# Mutating a minibinder against a bacterial cold shock protein

Target, a bacterial cold shock protein: MANGTVKWFNATKGYGFIAPEDGGADVFVHIRQVEQSGMSELQDNQKVSYEVETGRNGKSQATNIQAA

Starting minibinder, the first template: GVLVKAGGMTIEPRAIYNREKDTLTVRVEVDGLVLQEVAFDLEGNWFQGKLKKGDDVYTVSIFVELKSETIIEASFRVERGDKAVDITINVLRQ

All structures and binding outcomes here were predicted by computation, and none was measured in an assay.

## The aromatic face and its edges

The first mutant changed binder S to I at position 61, where the serine rested against target W8. The predicted outcome was a large loss of affinity. I61 touched target F17 instead, and binder Q48 lost its contact with that ring, suggesting too little room for a larger side chain. The template was kept.

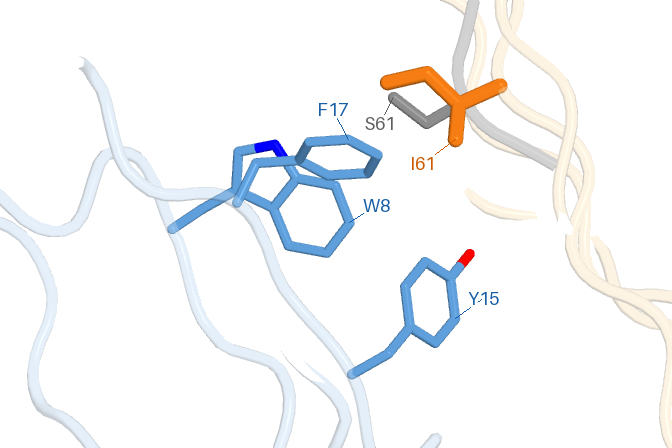
S to I at position 61 near target W8, Y15 and F17, with the old side chain gray, the new one orange and target residues blue. Here and below, any dashes link polar atoms that lie close in one sampled model; the discussion ignores those that don't recur across predictions.

Next came G to M at position 44, a strand 5 site with no steady target contact. The mutation seemed highly favorable to predicted binding and entered the template. M44 lay against target H30 and binder Q48 reached target D26, although binder W46 left target F17. The long, flexible methionine probably covered surface that glycine had left bare.

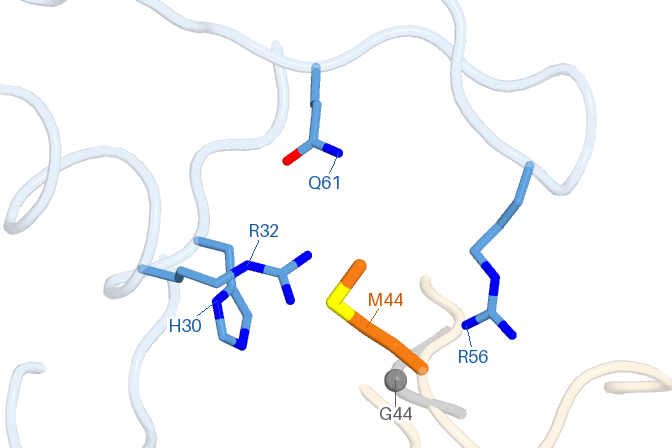
G to M at position 44, with target H30, R32, R56 and Q61.

On strand 8, D to E at position 86 was paired with T to I at position 88. D86 had grazed target N10, while T88 had hydrogen-bonded to target K13. Relative to the template, this mutant was predicted to bind worse and was dropped. E86 gained a hydrogen bond to N10, but isoleucine could only pack against K13, which also lost its salt bridge to binder E73. Losing polar partners for the lysine may have outweighed the gain.

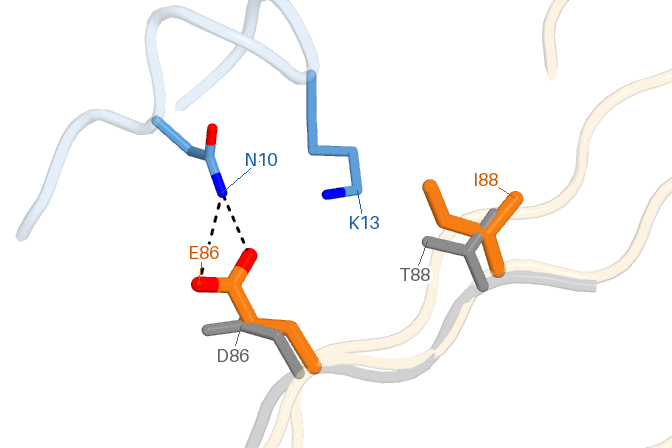
D to E at position 86 and T to I at position 88, with target N10 and K13.

Another mutant combined F to M at position 47, which had brushed target K59, with R to E at position 77, which had lain against target W8. There was reason to expect much weaker binding, so the template stood. Both contacts persisted, but the links from binder N45 to target K59 and binder E73 to target K13 disappeared. Arginine may suit a tryptophan ring better than glutamate does, though either mutation could have been responsible.

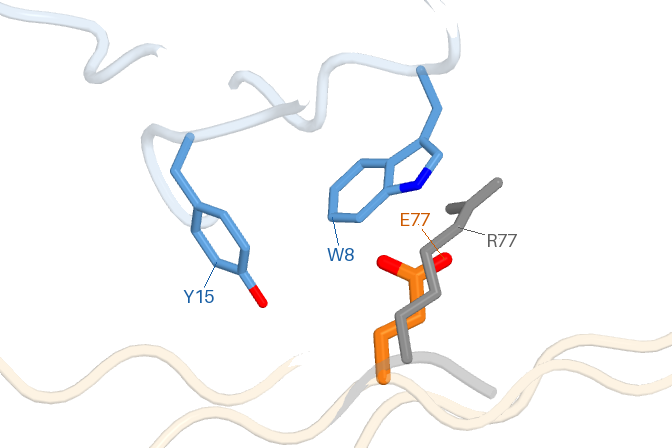
R to E at position 77, with target W8 and Y15.

## Strand 5 and its neighbors

W to Q at position 46 came with T to Q at position 88. W46 had packed against target F28 and K59, and T88 had bonded to target K13. The mutant showed sharply reduced binding in the prediction and was set aside. Q46 kept F28 and a backbone hydrogen bond to K59, and Q88 still bonded to K13, but neither packed against its lysine any longer. Losing the broad tryptophan ring was a plausible cause.

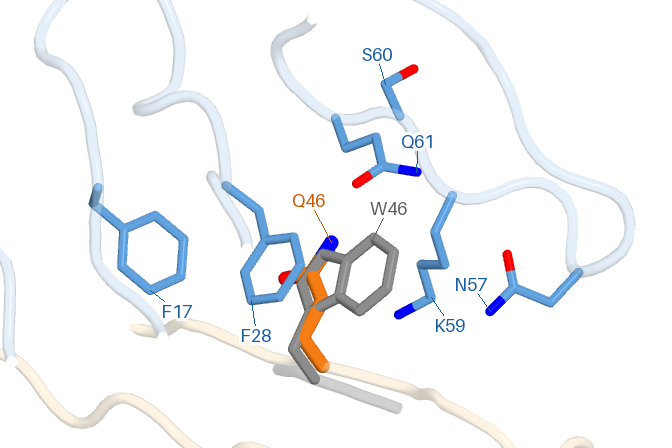
W to Q at position 46, with target F17, F28, N57 and K59.

N to M at position 45 and R to S at position 77 replaced a hydrogen-bond partner of target N57 and K59 and a neighbor of target W8. The predicted outcome was a loss of affinity, and neither was kept. M45 merely leaned on K59, while S77 still touched W8. New contacts from binder F40 and D41 to N57 apparently could not offset the lost hydrogen bonds, the shorter side chain at 77, or both.

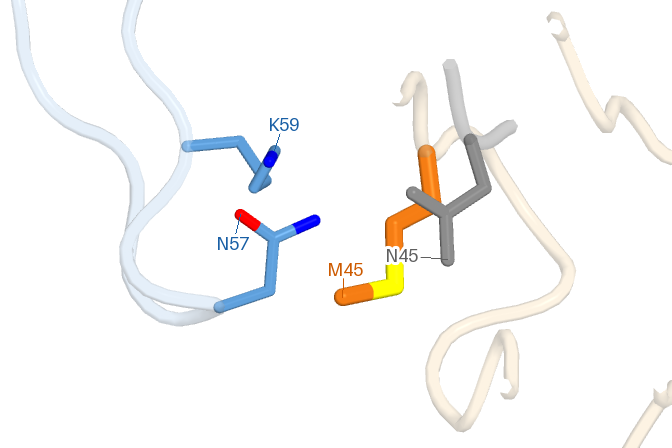
N to M at position 45, with target N57 and K59.

The next pair was M to T at position 44 and F to Y at position 63. M44 had covered target H30, and F63 had sat among target Y15, F28 and H30. The pair seemed unfavorable to modelled binding and was dropped. Y63 kept all three contacts and added a hydrogen bond to H30, but T44 traded that histidine for a backbone bond to target N57. Threonine was perhaps too short to replace methionine.

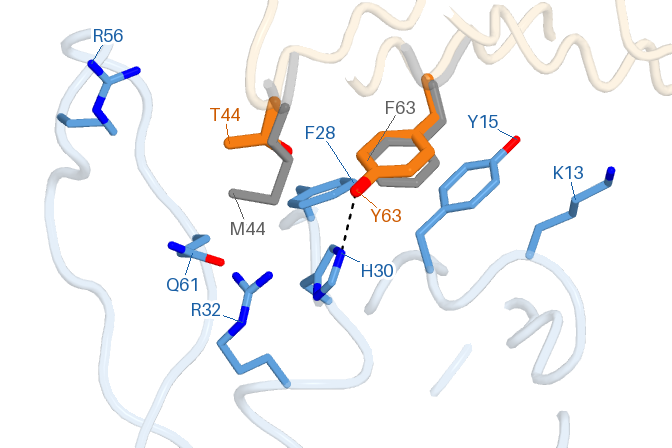
M to T at position 44 and F to Y at position 63, with target Y15, F28 and H30.

N to D at position 45 was tried with E to T at position 79. N45 had hydrogen-bonded to target N57 and K59, and E79 to target W8. This mutant was predicted to bind better and became the template. D45 formed a salt bridge with K59, while T79 made no steady contact. Binder W46 also reached target Q61, and binder S75 met target Y15. The charge pairing was the likeliest benefit, although it was not tested alone.

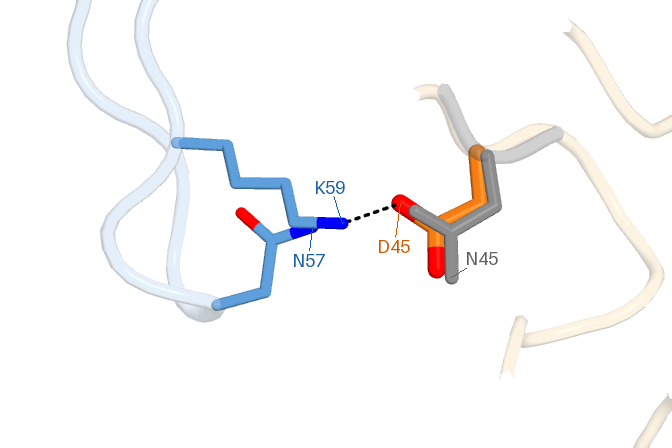
N to D at position 45, with target N57 and K59.

## Strand 6 and the surrounding contacts

S to Y at position 61 accompanied E to D at position 65. S61 had nestled against target W8 and F17, and E65 had skimmed target K13 and H30. Binding was expected to be weaker, so the template stayed. Y61 touched the same rings, but binder Q48 lost F17, and the shorter D65 made no steady contact. Crowding at 61 was again a possible explanation.

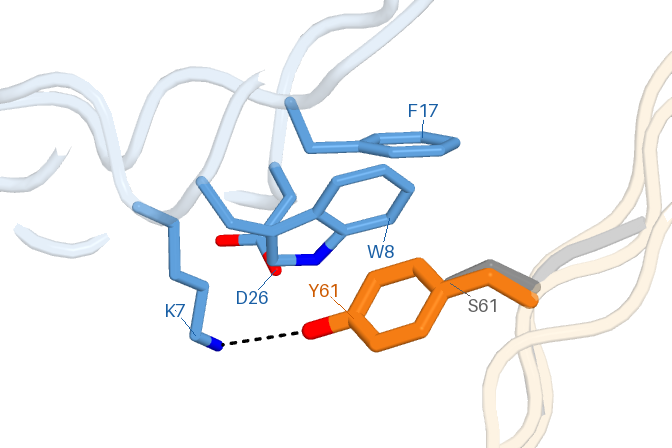
S to Y at position 61, with target W8 and F17.

A triple mutant carried N to D at position 18, F to R at position 40 and F to L at position 63. Of these, only F63 had steady contacts, with target Y15, F28 and H30. The mutant showed improved predicted binding, and all three mutations entered the template. L63 kept those partners, while D18 and R40 stayed clear of the target. Binder D41 gained a salt bridge to target R56, and binder E43 packed against the same arginine. A better fit of leucine or a shift in the loop around position 40 could have helped.

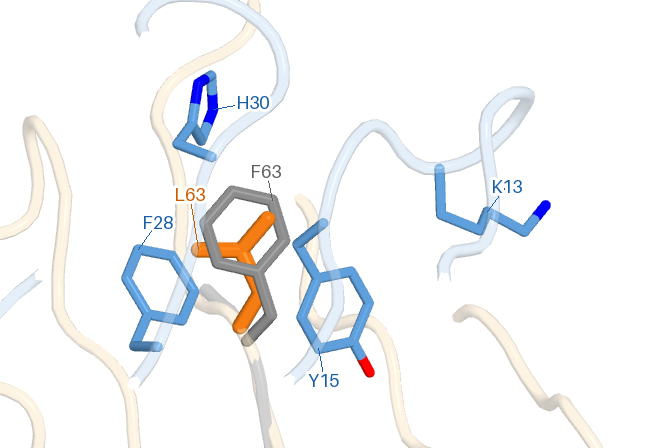
F to L at position 63, with target Y15, F28 and H30.

M to Y at position 44 was combined with S to A at position 75. M44 now spanned target F28 and H30, and S75 lay against target Y15. The predicted outcome was a loss of affinity, leaving the template unchanged. Y44 kept both partners and added a hydrogen bond to target Q61. A75 retained a backbone bond to Y15 but packed against target K13 instead. These contacts did not clearly explain the loss.

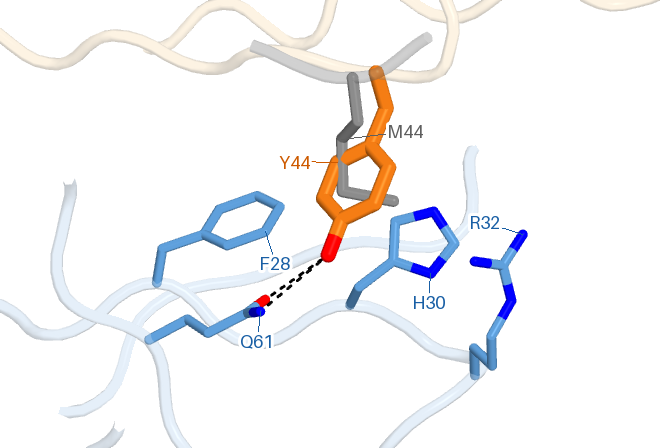
M to Y at position 44, with target F28, H30 and Q61.

L to I at position 63 came with D to E at position 86. L63 had touched target Y15, F28 and H30, and D86 had hydrogen-bonded to target N10. The pair appeared unfavorable to predicted binding and was not kept. E86 preserved its bond, but I63 exchanged F28 and H30 for target W8, and binder S61 lost its packing on target W8 and F17. Branching close to the backbone may have changed how the strand sat on these rings.

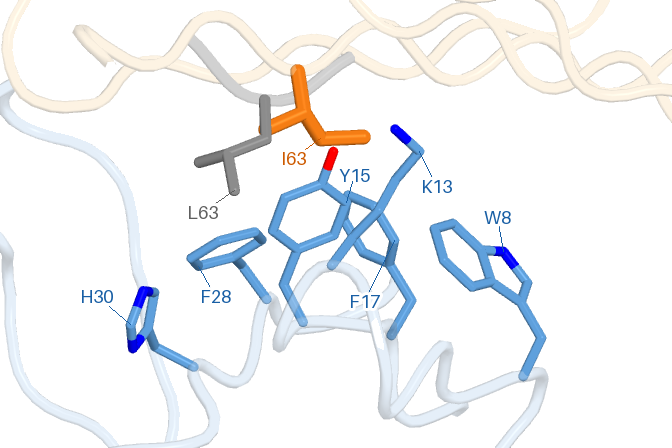
L to I at position 63, with target W8, Y15, F28 and H30.

Three mutations followed together: M to V at position 44, L to K at position 63 and D to Q at position 86. M44 and L63 had shared target F28 and H30, L63 had also touched target Y15, and D86 had bonded to target N10. The mutant was predicted to bind worse than the template and was dropped. V44 only grazed H30, and Q86 lost the bond to N10. K63 bonded to the backbone of target K13 but left H30. Uncovering that histidine probably contributed.

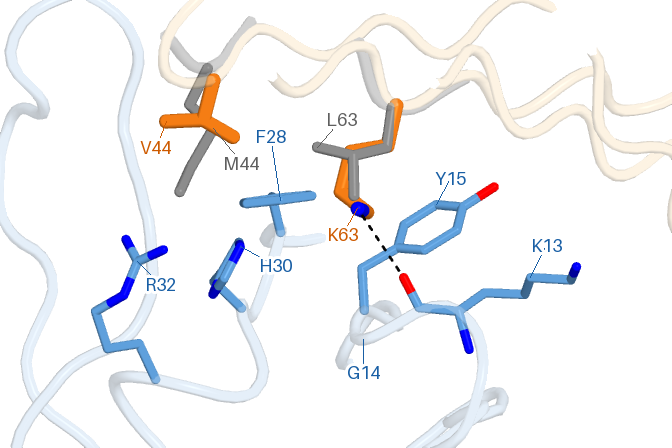
M to V at position 44 and L to K at position 63, with target K13, Y15, F28 and H30.

## Across the sheet

Another mutant joined W to T at position 46, Q to M at position 48 and F to V at position 76. W46 had contacted target F28, N57, K59 and Q61, Q48 had rested on target F17, and F76 had brushed target Y15. Binding was expected to be far weaker, and the template was retained. T46 kept only F28 and the backbone bond to K59. M48 added target D26, and V76 still skimmed Y15. The tryptophan's lost reach again seemed the likeliest cause.

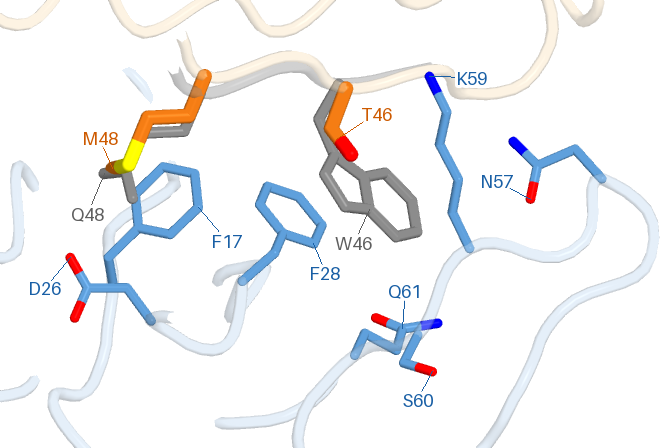
W to T at position 46 and Q to M at position 48, with target F17, D26, F28 and K59.

E to Q at position 65 was paired with R to L at position 77. E65 had packed against and hydrogen-bonded to target H30, and R77 had lain on target W8. The mutant showed greatly reduced computed binding and was discarded. Q65 kept only the hydrogen bond and L77 still touched W8, while binder S75 lost target Y15 and binder S61 lost target F17. Removing either charge may have unsettled the sheet's fit.

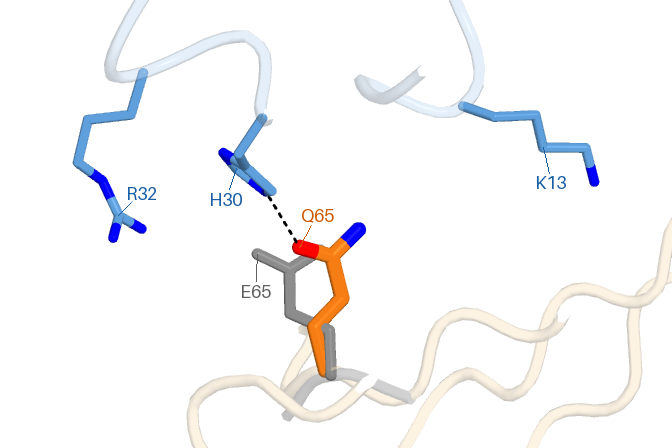
E to Q at position 65, with target K13, H30 and R32.

S to F at position 61 was tested alone. The serine had touched target W8 and F17 and made a backbone hydrogen bond with target Y15. The predicted outcome was a large loss of affinity, so the template stood. F61 still met W8 and F17, but both it and binder S75 lost their bonds to Y15, and binder Q48 left F17. As with isoleucine and tyrosine, extra bulk probably prevented a close approach.

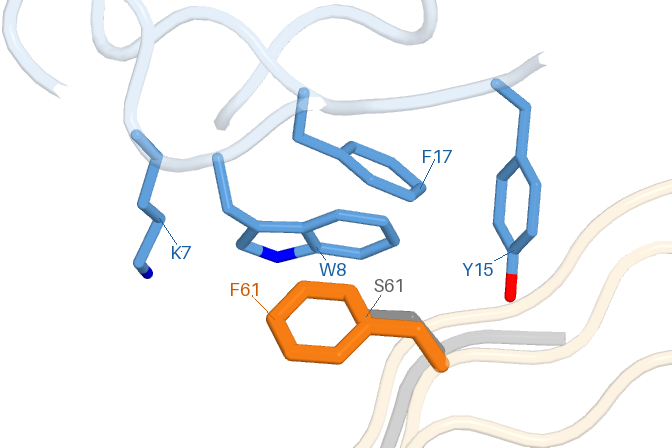
S to F at position 61, with target W8, Y15 and F17.

## What the predictions favor

The best design was the triple mutant that introduced D18, R40 and L63 on top of M44, D45 and T79. It had a confidently modelled interface and was predicted to bind far better than the starting design.

Final sequence: GVLVKAGGMTIEPRAIYDREKDTLTVRVEVDGLVLQEVARDLEMDWFQGKLKKGDDVYTVSILVELKSETIIEASFRVTRGDKAVDITINVLRQ

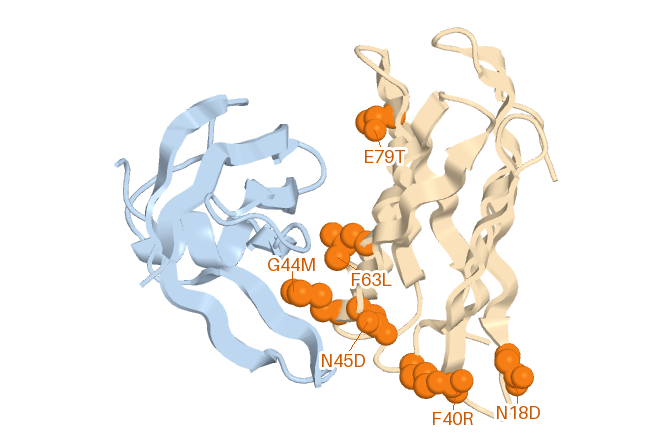
The final complex, with the target pale blue, the binder pale orange and side chains that differ from the start as orange spheres.

The predictions favored a binder sheet lying close against the target's aromatic face. Binder position 44 did best with a long, flexible methionine over target F28 and H30, and position 61 with a small serine beside target W8 and F17. These had the clearest support, from single mutations. Combined mutants pointed to a broad tryptophan at binder 46, leucine at 63 among target Y15, F28 and H30, and arginine at 77 against target W8.

Around that core, the models favored acidic or polar partners: binder D41 for target R56, D45 for target K59, E65 for target H30, D86 for target N10 and T88 for target K13. They argued against bulk at binder 61, short side chains at 44 and smaller replacements for W46. An added hydrogen bond did not by itself signal better predicted binding, especially when packing was lost elsewhere.